A lone arginine, set on a helix, offers its positive charge at one edge of the binding site on UPF0122 protein IAB00_00875, from Bacillota. Elsewhere the site presents a helix rich in leucine and lysine, and a loop bearing aspartate, tyrosine and serine. The binder is a nanobody with three binding loops, CDR1 to CDR3. Every structure and outcome here is a computational prediction, with no experimental measurement behind it.

Target: MHKPEKLKELGKKLLLFDVYGGLLTEKQQQALALTYNDDYSLGEIAALLHISRQAVFDSIRRSEELLQSYEVKLGLIARNRREQQLIERLKLAEQNADWLEVAAVRQALSQELYD

Starting nanobody: QVQLVESGGRLVQTGGSLRLSCAASGDTFGIKVMGWFRQAPGKEREFVAAIDWGDGSTYYADSVAGRFTISRDNAKNTVALQMNSLKPEDTAIYYCAALVQLSEDDDKTYWGQGTQVTVSS

Here is the predicted structure of the unmutated complex.
Amino acid sequence: MHKPEKLKELGKKLLLFDVYGGLLTEKQQQALALTYNDDYSLGEIAALLHISRQAVFDSIRRSEELLQSYEVKLGLIARNRREQQLIERLKLAEQNADWLEVAAVRQALSQELYD
Amino acid sequence: QVQLVESGGRLVQTGGSLRLSCAASGDTFGIKVMGWFRQAPGKEREFVAAIDWGDGSTYYADSVAGRFTISRDNAKNTVALQMNSLKPEDTAIYYCAALVQLSEDDDKTYWGQGTQVTVSS
């Protein structure tokens, strides 16, 4: 276990929650929001929701697994990242009047689109 | 309880550099990791960089790798973020974060108030 990876993993969890959180139940969304956005510990969440600390842990763990599975199946975050990288390449290519690179970016964007 | 105070955010030009600092105080013995997140208007808070409080190992988001360096000051309760080759896309409120282990299975992340970094074209 690498402790700095815990903060990087939190960043990934925040992004997954932003993109896919609407697919979770309201209770699942509430528990994750308390953890991610409101700085609550598991014990504090348990007290707030009137359930055991173990039940909070299990709900959060299950919800996080669901969010990850949605990205595995749908890939929206990965696609967005690839598109952003292509837009950055295009901006640089246009700045430099590098028309071969512009054509290469256009071809890569066409490959990202489903046709 | 841990208090985090960021400093160093300001307006800079594209291509410029800026160094942010974050000082931790209070019950700091439980701190395991410190790091930086940022939030641009209309976007979610995103991870930037983290450093292990003990052994100094570092982790970076892909978007900042090679441009930003996180370091731990000799006064163990302070971390810094050196930001080079700044782009307008780096404009955000930068938050210091500390991961504190409360018990074997219970962690809490503390956040600072944030410091504004604005990169103009």

Numbering runs sequentially along each chain, without an antibody scheme. Substitutions are always in the binder, and each mutant is compared with the parent, the best design so far.

## Positions 52, 57 and 107

What does D52->L/S57->T/D107->E do? In CDR2, D52 rests on target P4 and S57 grazes it, while CDR3's D107 forms a salt bridge with target K6.

Prediction: Computed binding goes down. The mutant has no reliable pose, so its contacts cannot be read and no single substitution can be blamed.

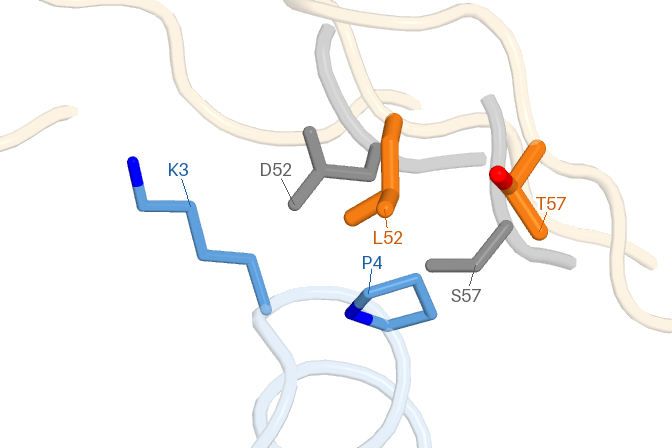
D52->L/S57->T beside target K3 and P4, with old side chains gray, new ones orange and target residues blue. In every panel, a dashed line is a polar contact in that particular model; the discussion ignores those that don't recur across predictions.

## Positions 52 and 105

How does D52->M/D105->Y fare? D52 lies against target P4, and the backbone of D105 hydrogen-bonds to target R53.

Prediction: The calculation disfavors it, and placement is uncertain. Both substitutions remove an acid near basic target residues, which may weaken electrostatic attraction.

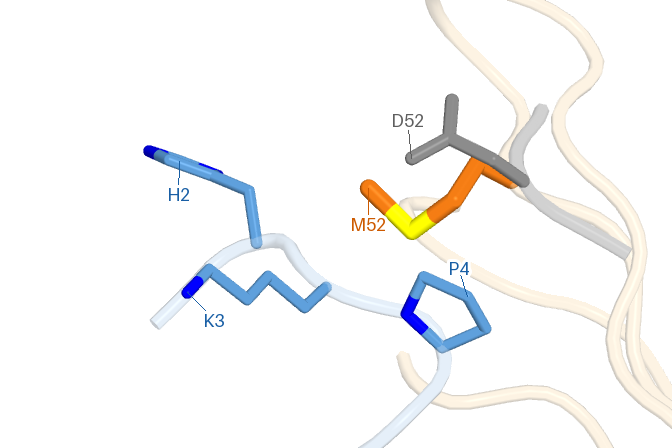
D52->M with target H2, K3 and P4.

## Positions 32 and 103

What follows from K32->E/S103->D? CDR1's K32 packs against target K3, and CDR3's S103 only brushes target R53.

Prediction: The modelled interface improves greatly, and this mutant becomes the parent. E32 forms a salt bridge with target K6, which D107 releases, and D103 forms another with target R53. Matching acids to these bases probably helps, as may separating two lysines, though neither substitution is tested alone.

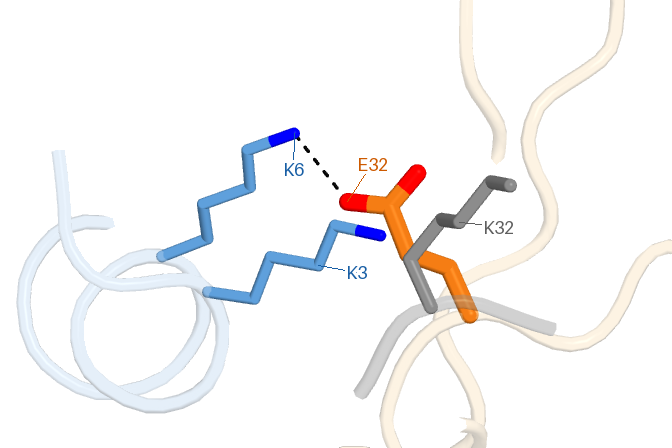
K32->E with target K3 and K6.

## Positions 35 and 58

Is there room for G35->T/T58->A? G35 lightly touches target L7, and T58 skims target H2 and P4.

Prediction: The mutant is predicted to bind far more weakly, with no dependable pose. Glycine lacks a side chain, so a branched threonine may crowd target L7, although the change at 58 could also matter.

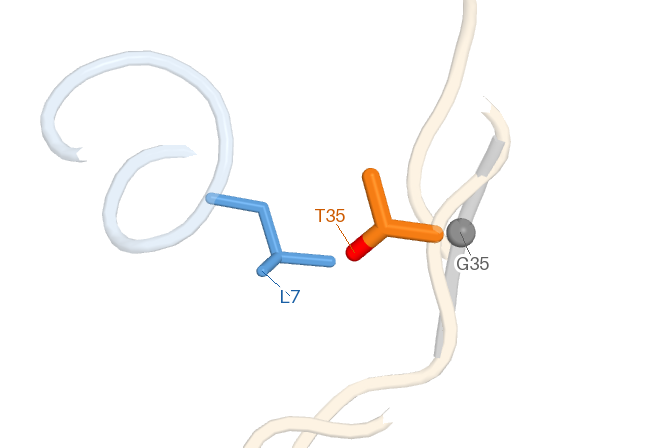
G35->T with target L7, the mutant laid onto the parent's pose.

## Positions 32, 50 and 106

What about E32->Q/A50->L/D106->T? E32 pairs with target K6, and A50 contacts target P4 and L7. D106 forms a salt bridge with target R53 and hydrogen-bonds to the backbone of target L42 and G43.

Prediction: Computed binding falls steeply, and no convincing complex emerges. Neutralizing either acid or adding bulk at 50 could be responsible.

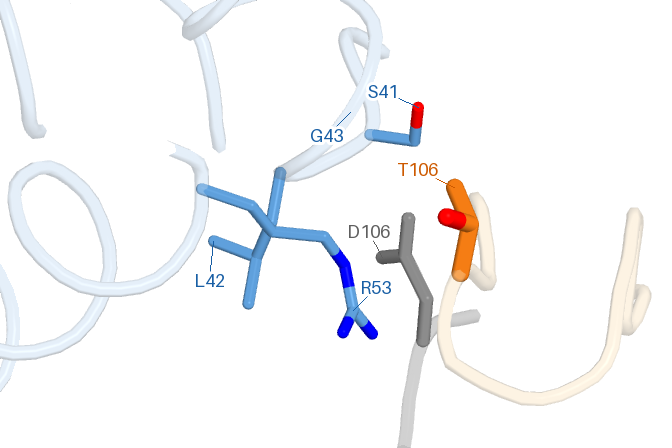
D106->T with target S41, L42, G43 and R53, the mutant laid onto the parent's pose.

## Positions 32, 35 and 108

How does the interface respond to E32->D/G35->V/K108->N? E32 reaches target K6, and G35 borders target L7. K108 lies against target D39 and Y40, bonds to the D39 backbone and forms a salt bridge with target E44.

Prediction: The modelled interface deteriorates sharply, leaving the pose unresolved. A branched residue at 35 again accompanies a large loss, suggesting tight space, but the other substitutions cloud that inference.

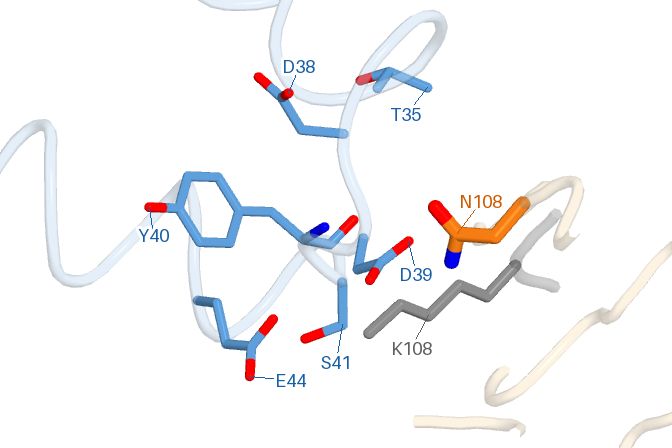
K108->N with target T35, D38, D39, Y40, S41 and E44.

## Positions 51 and 102

Does I51->L/L102->H make a difference? I51 has only glancing contact with target P4, as does L102 with target S41.

Prediction: Computed binding is essentially unchanged, and the parent stays. L51 remains marginal, while H102 settles against target S41. Both positions seem peripheral enough to tolerate these substitutions.

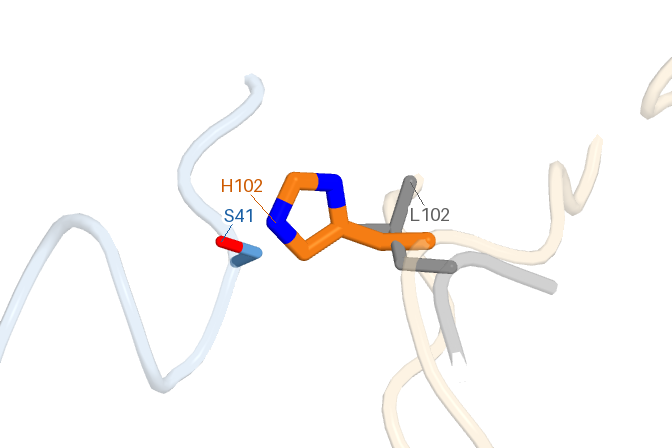
L102->H with target S41.

## Positions 33, 105 and 106

What comes of V33->Y/D105->Q/D106->V? V33 nestles against target K3, P4 and L7. D105 grazes target L42 and R53, while D106 bonds to target R53 and the L42 and G43 backbone.

Prediction: This combination is strongly disfavored by the calculation and yields no trustworthy pose. Valine cannot make the polar bonds of D106, and tyrosine may be too bulky at 33.

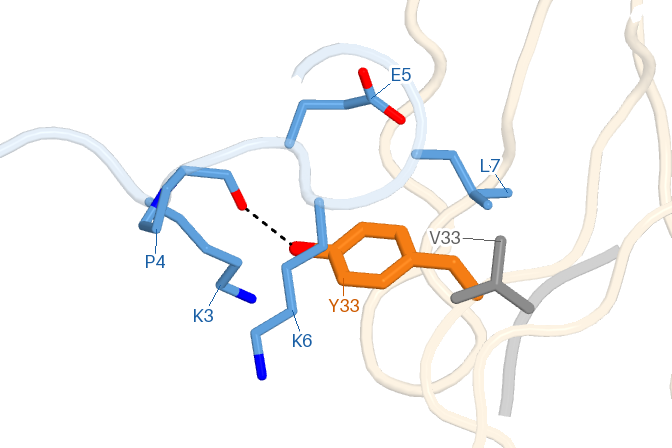
V33->Y with target K3, P4, E5, K6 and L7.

## Positions 103 and 109

What happens when D103->S/T109->D moves an acid along CDR3? D103 pairs with target R53, and T109 rests on target L10.

Prediction: The move is predicted to diminish binding greatly, and the pose is uncertain. Net charge is unchanged, so location probably matters: an acid leaves an arginine and appears beside a leucine, where shedding water is costly.

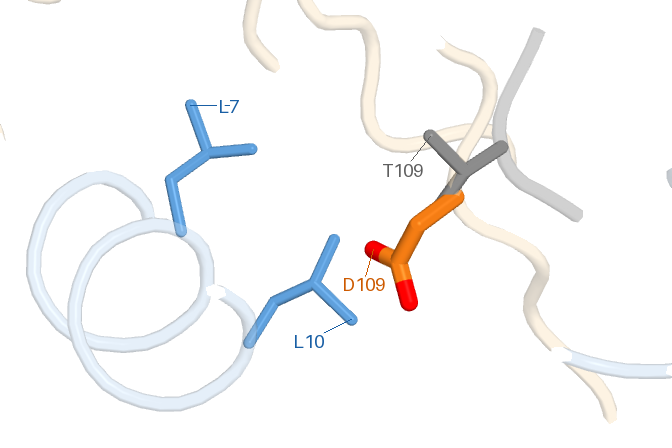
T109->D with target L7 and L10.

## Position 50

What does A50->W do alone? The alanine's methyl group touches target P4 and L7.

Prediction: Computed binding drops sharply, with no credible pose. Tryptophan probably overfills a snug space, a reading consistent with the earlier mutant carrying leucine here.

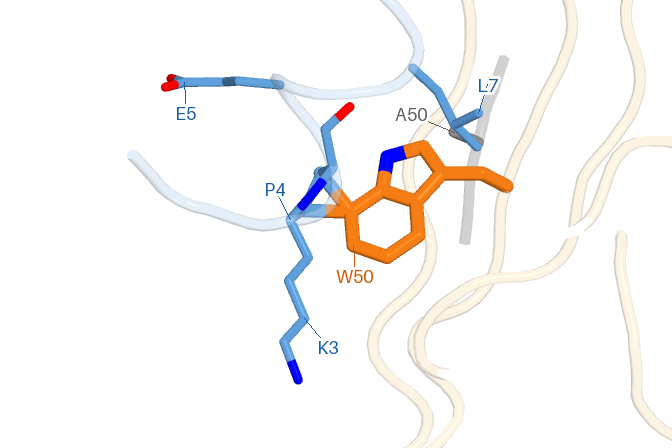
A50->W with target K3, P4, E5 and L7.

## Positions 59 and 106

How does Y59->F/D106->A compare? Y59 lies along target P4, E5 and K8 and hydrogen-bonds to K8. D106 holds target R53 and the L42 and G43 backbone.

Prediction: The mutant is predicted to bind more weakly. F59 keeps the packing without the hydrogen bond, and A106 merely touches target L42. K108 also loses its salt bridge to target E44. The missing polar bonds probably account for the decline.

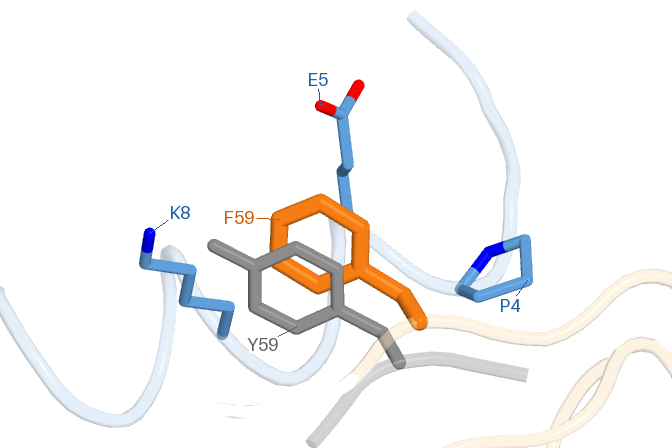
Y59->F with target P4, E5 and K8.

## Position 108

What is the effect of K108->A? The lysine contacts target D39 and Y40, bonding to the D39 backbone and pairing with target E44.

Prediction: The substitution is predicted to boost binding and is carried forward. A108 packs against target S41, D106 gains a hydrogen bond to that serine, and D107 bonds backbone to backbone with target L42. The smaller residue seems to let CDR3 seat better, outweighing the lost salt bridge.

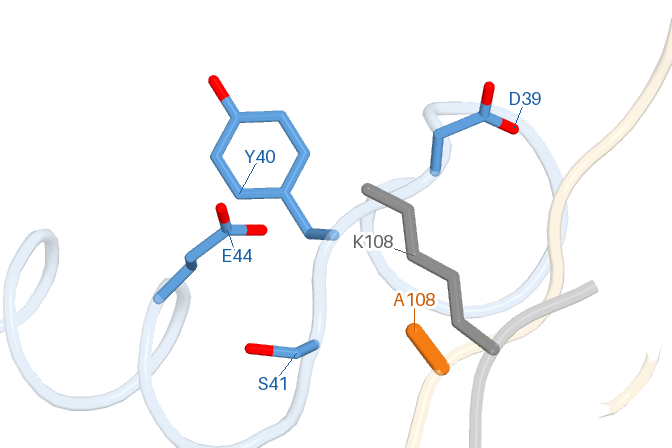
K108->A with target D39, Y40, S41 and E44.

## Position 99

How does L99->V play out? This CDR3 leucine leans on target K6 and L7.

Prediction: The modelled interface deteriorates greatly. V99 keeps target L7 but loses K6. D107 trades its backbone bond to target L42 for a salt bridge with K6, and W111 loses its backbone bond to target D39. Leucine's reach may help hold the whole loop in position.

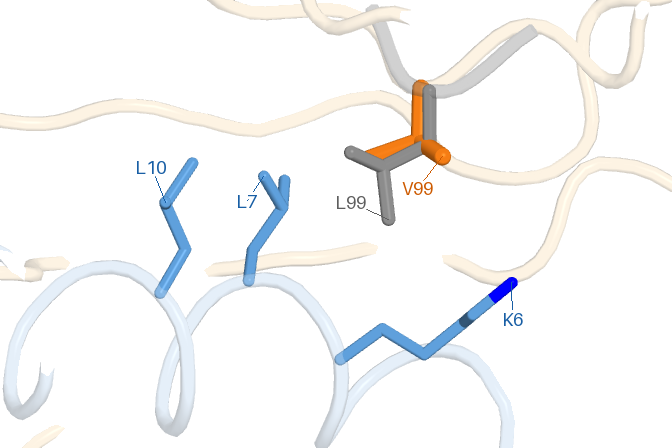
L99->V with target K6, L7 and L10.

## Position 106

Where does D106->Q lead? The aspartate hydrogen-bonds to target S41 and the L42 and G43 backbone, and pairs with target R53.

Prediction: Computed binding goes down steeply. Q106 touches target S41 and L42, but of those bonds it keeps only the one to L42. Neighboring D107 and A108 lose contacts too. The longer, neutral amide apparently cannot substitute for a compact carboxylate.

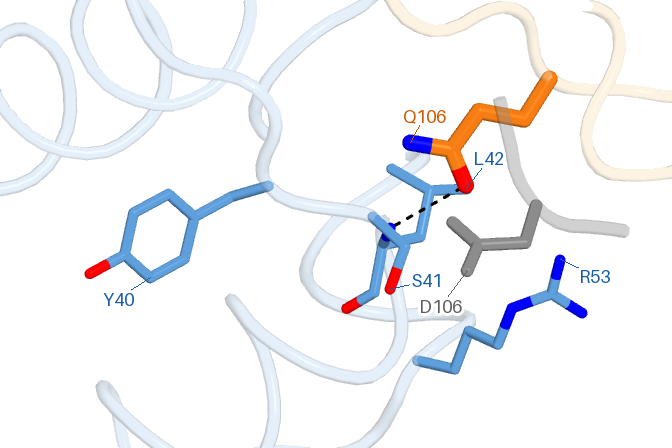
D106->Q with target Y40, S41, L42 and R53, the parent laid onto the mutant's pose.

## Positions 33, 51 and 107

What results from V33->Q/I51->M/D107->E? V33 sits against target K3, P4 and L7, I51 skims target P4, and D107 shares a backbone bond with target L42.

Prediction: The calculation favors this mutant, which becomes the parent. Q33 hydrogen-bonds to the backbone of target P4 and K6 and packs against K6 and L7. E107 keeps its backbone bond and adds packing on target L42, while M51 makes no lasting contact. The new contacts plausibly help, but credit cannot be divided, and D107->E also appeared in a disfavored mutant.

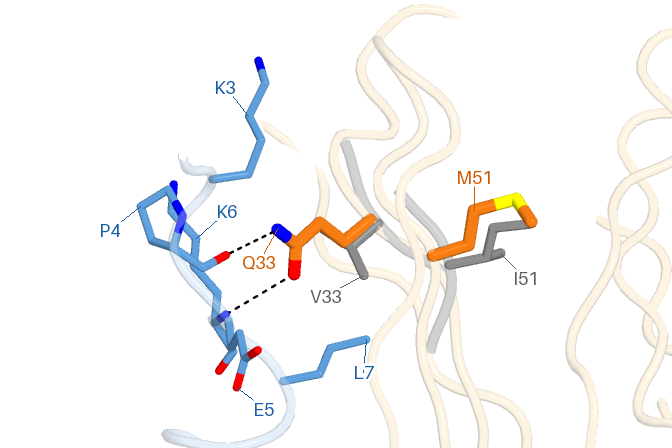
V33->Q/I51->M with target K3, P4, E5, K6 and L7.

## Positions 99 and 106

What do the aromatic rings of L99->F/D106->Y bring? L99 contacts target K6, and D106 links target S41, L42, G43 and R53.

Prediction: Far weaker binding is predicted. F99 packs against target K6 and L7, and Y106 against target L42 and R53, without aspartate's hydrogen bonds or salt bridge. Packing seems a poor replacement for those bonds, though F99 may share the blame.

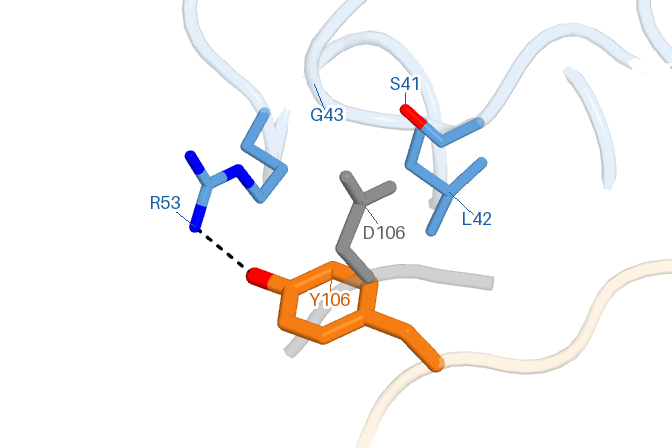
D106->Y with target S41, L42, G43 and R53.

## Positions 103 and 106

What changes with D103->S/D106->E? Both aspartates pair with target R53, and D106 also bonds to target S41, L42 and G43.

Prediction: Computed binding goes down, so the parent stands. S103 has no steady contact. E106 keeps the salt bridge and the bond to target L42 but loses those to S41 and G43, and E107 lets go of L42. Length may matter alongside charge at 106, although the lost acid at 103 confounds the comparison.

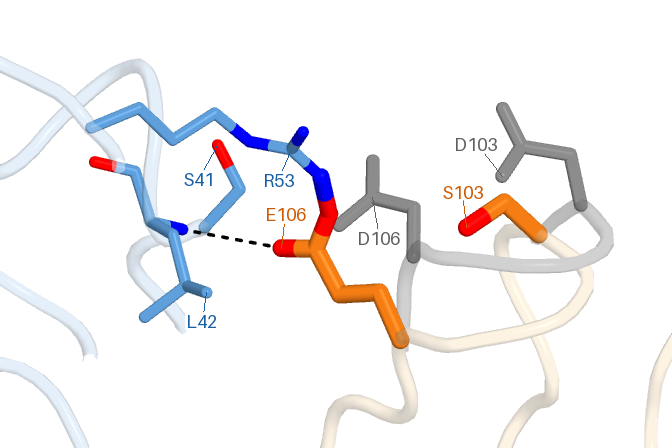
D103->S/D106->E with target S41, L42 and R53, the parent laid onto the mutant's pose.

## What the target wants

The best design overall carries K32->E/V33->Q/I51->M/S103->D/D107->E/K108->A. It is predicted to bind far more tightly than the starting nanobody, with a confidently modelled interface.

Final nanobody: QVQLVESGGRLVQTGGSLRLSCAASGDTFGIEQMGWFRQAPGKEREFVAAMDWGDGSTYYADSVAGRFTISRDNAKNTVALQMNSLKPEDTAIYYCAALVQLDEDDEATYWGQGTQVTVSS

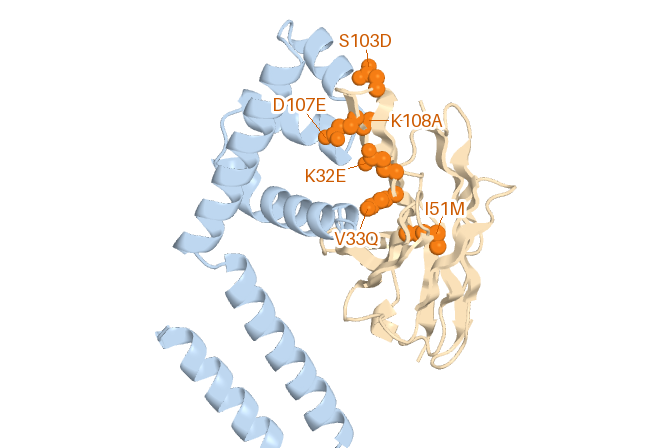
The final complex, with the target pale blue, the binder pale orange and side chains that differ from the start as orange spheres.

The predictions favor acids facing the target's bases: binder E32 at target K6, and binder D103 and D106 at target R53. Aspartate suits 106 especially, probably because it also bonds to target S41, L42 and G43, and every mutant replacing it is disfavored. Beside it, a small alanine at 108 is preferred to lysine, while the backbone of 107 bonds to target L42.

Along the target's leucine-rich helix, binder framework residues F37, F47 and W111 cover L7, L10 and L14, though no mutant tests them. The favored design keeps leucine at 99 against target K6 and uses Q33 and Y59 to hydrogen-bond to the nearby target backbone.

The calculations argue against bulk at binder position 50, valine at 99 and glutamine at 106. More tentatively, since these come only in combinations, they discourage branched residues at 35, tyrosine at 33 and an acid at 109, beside target L10.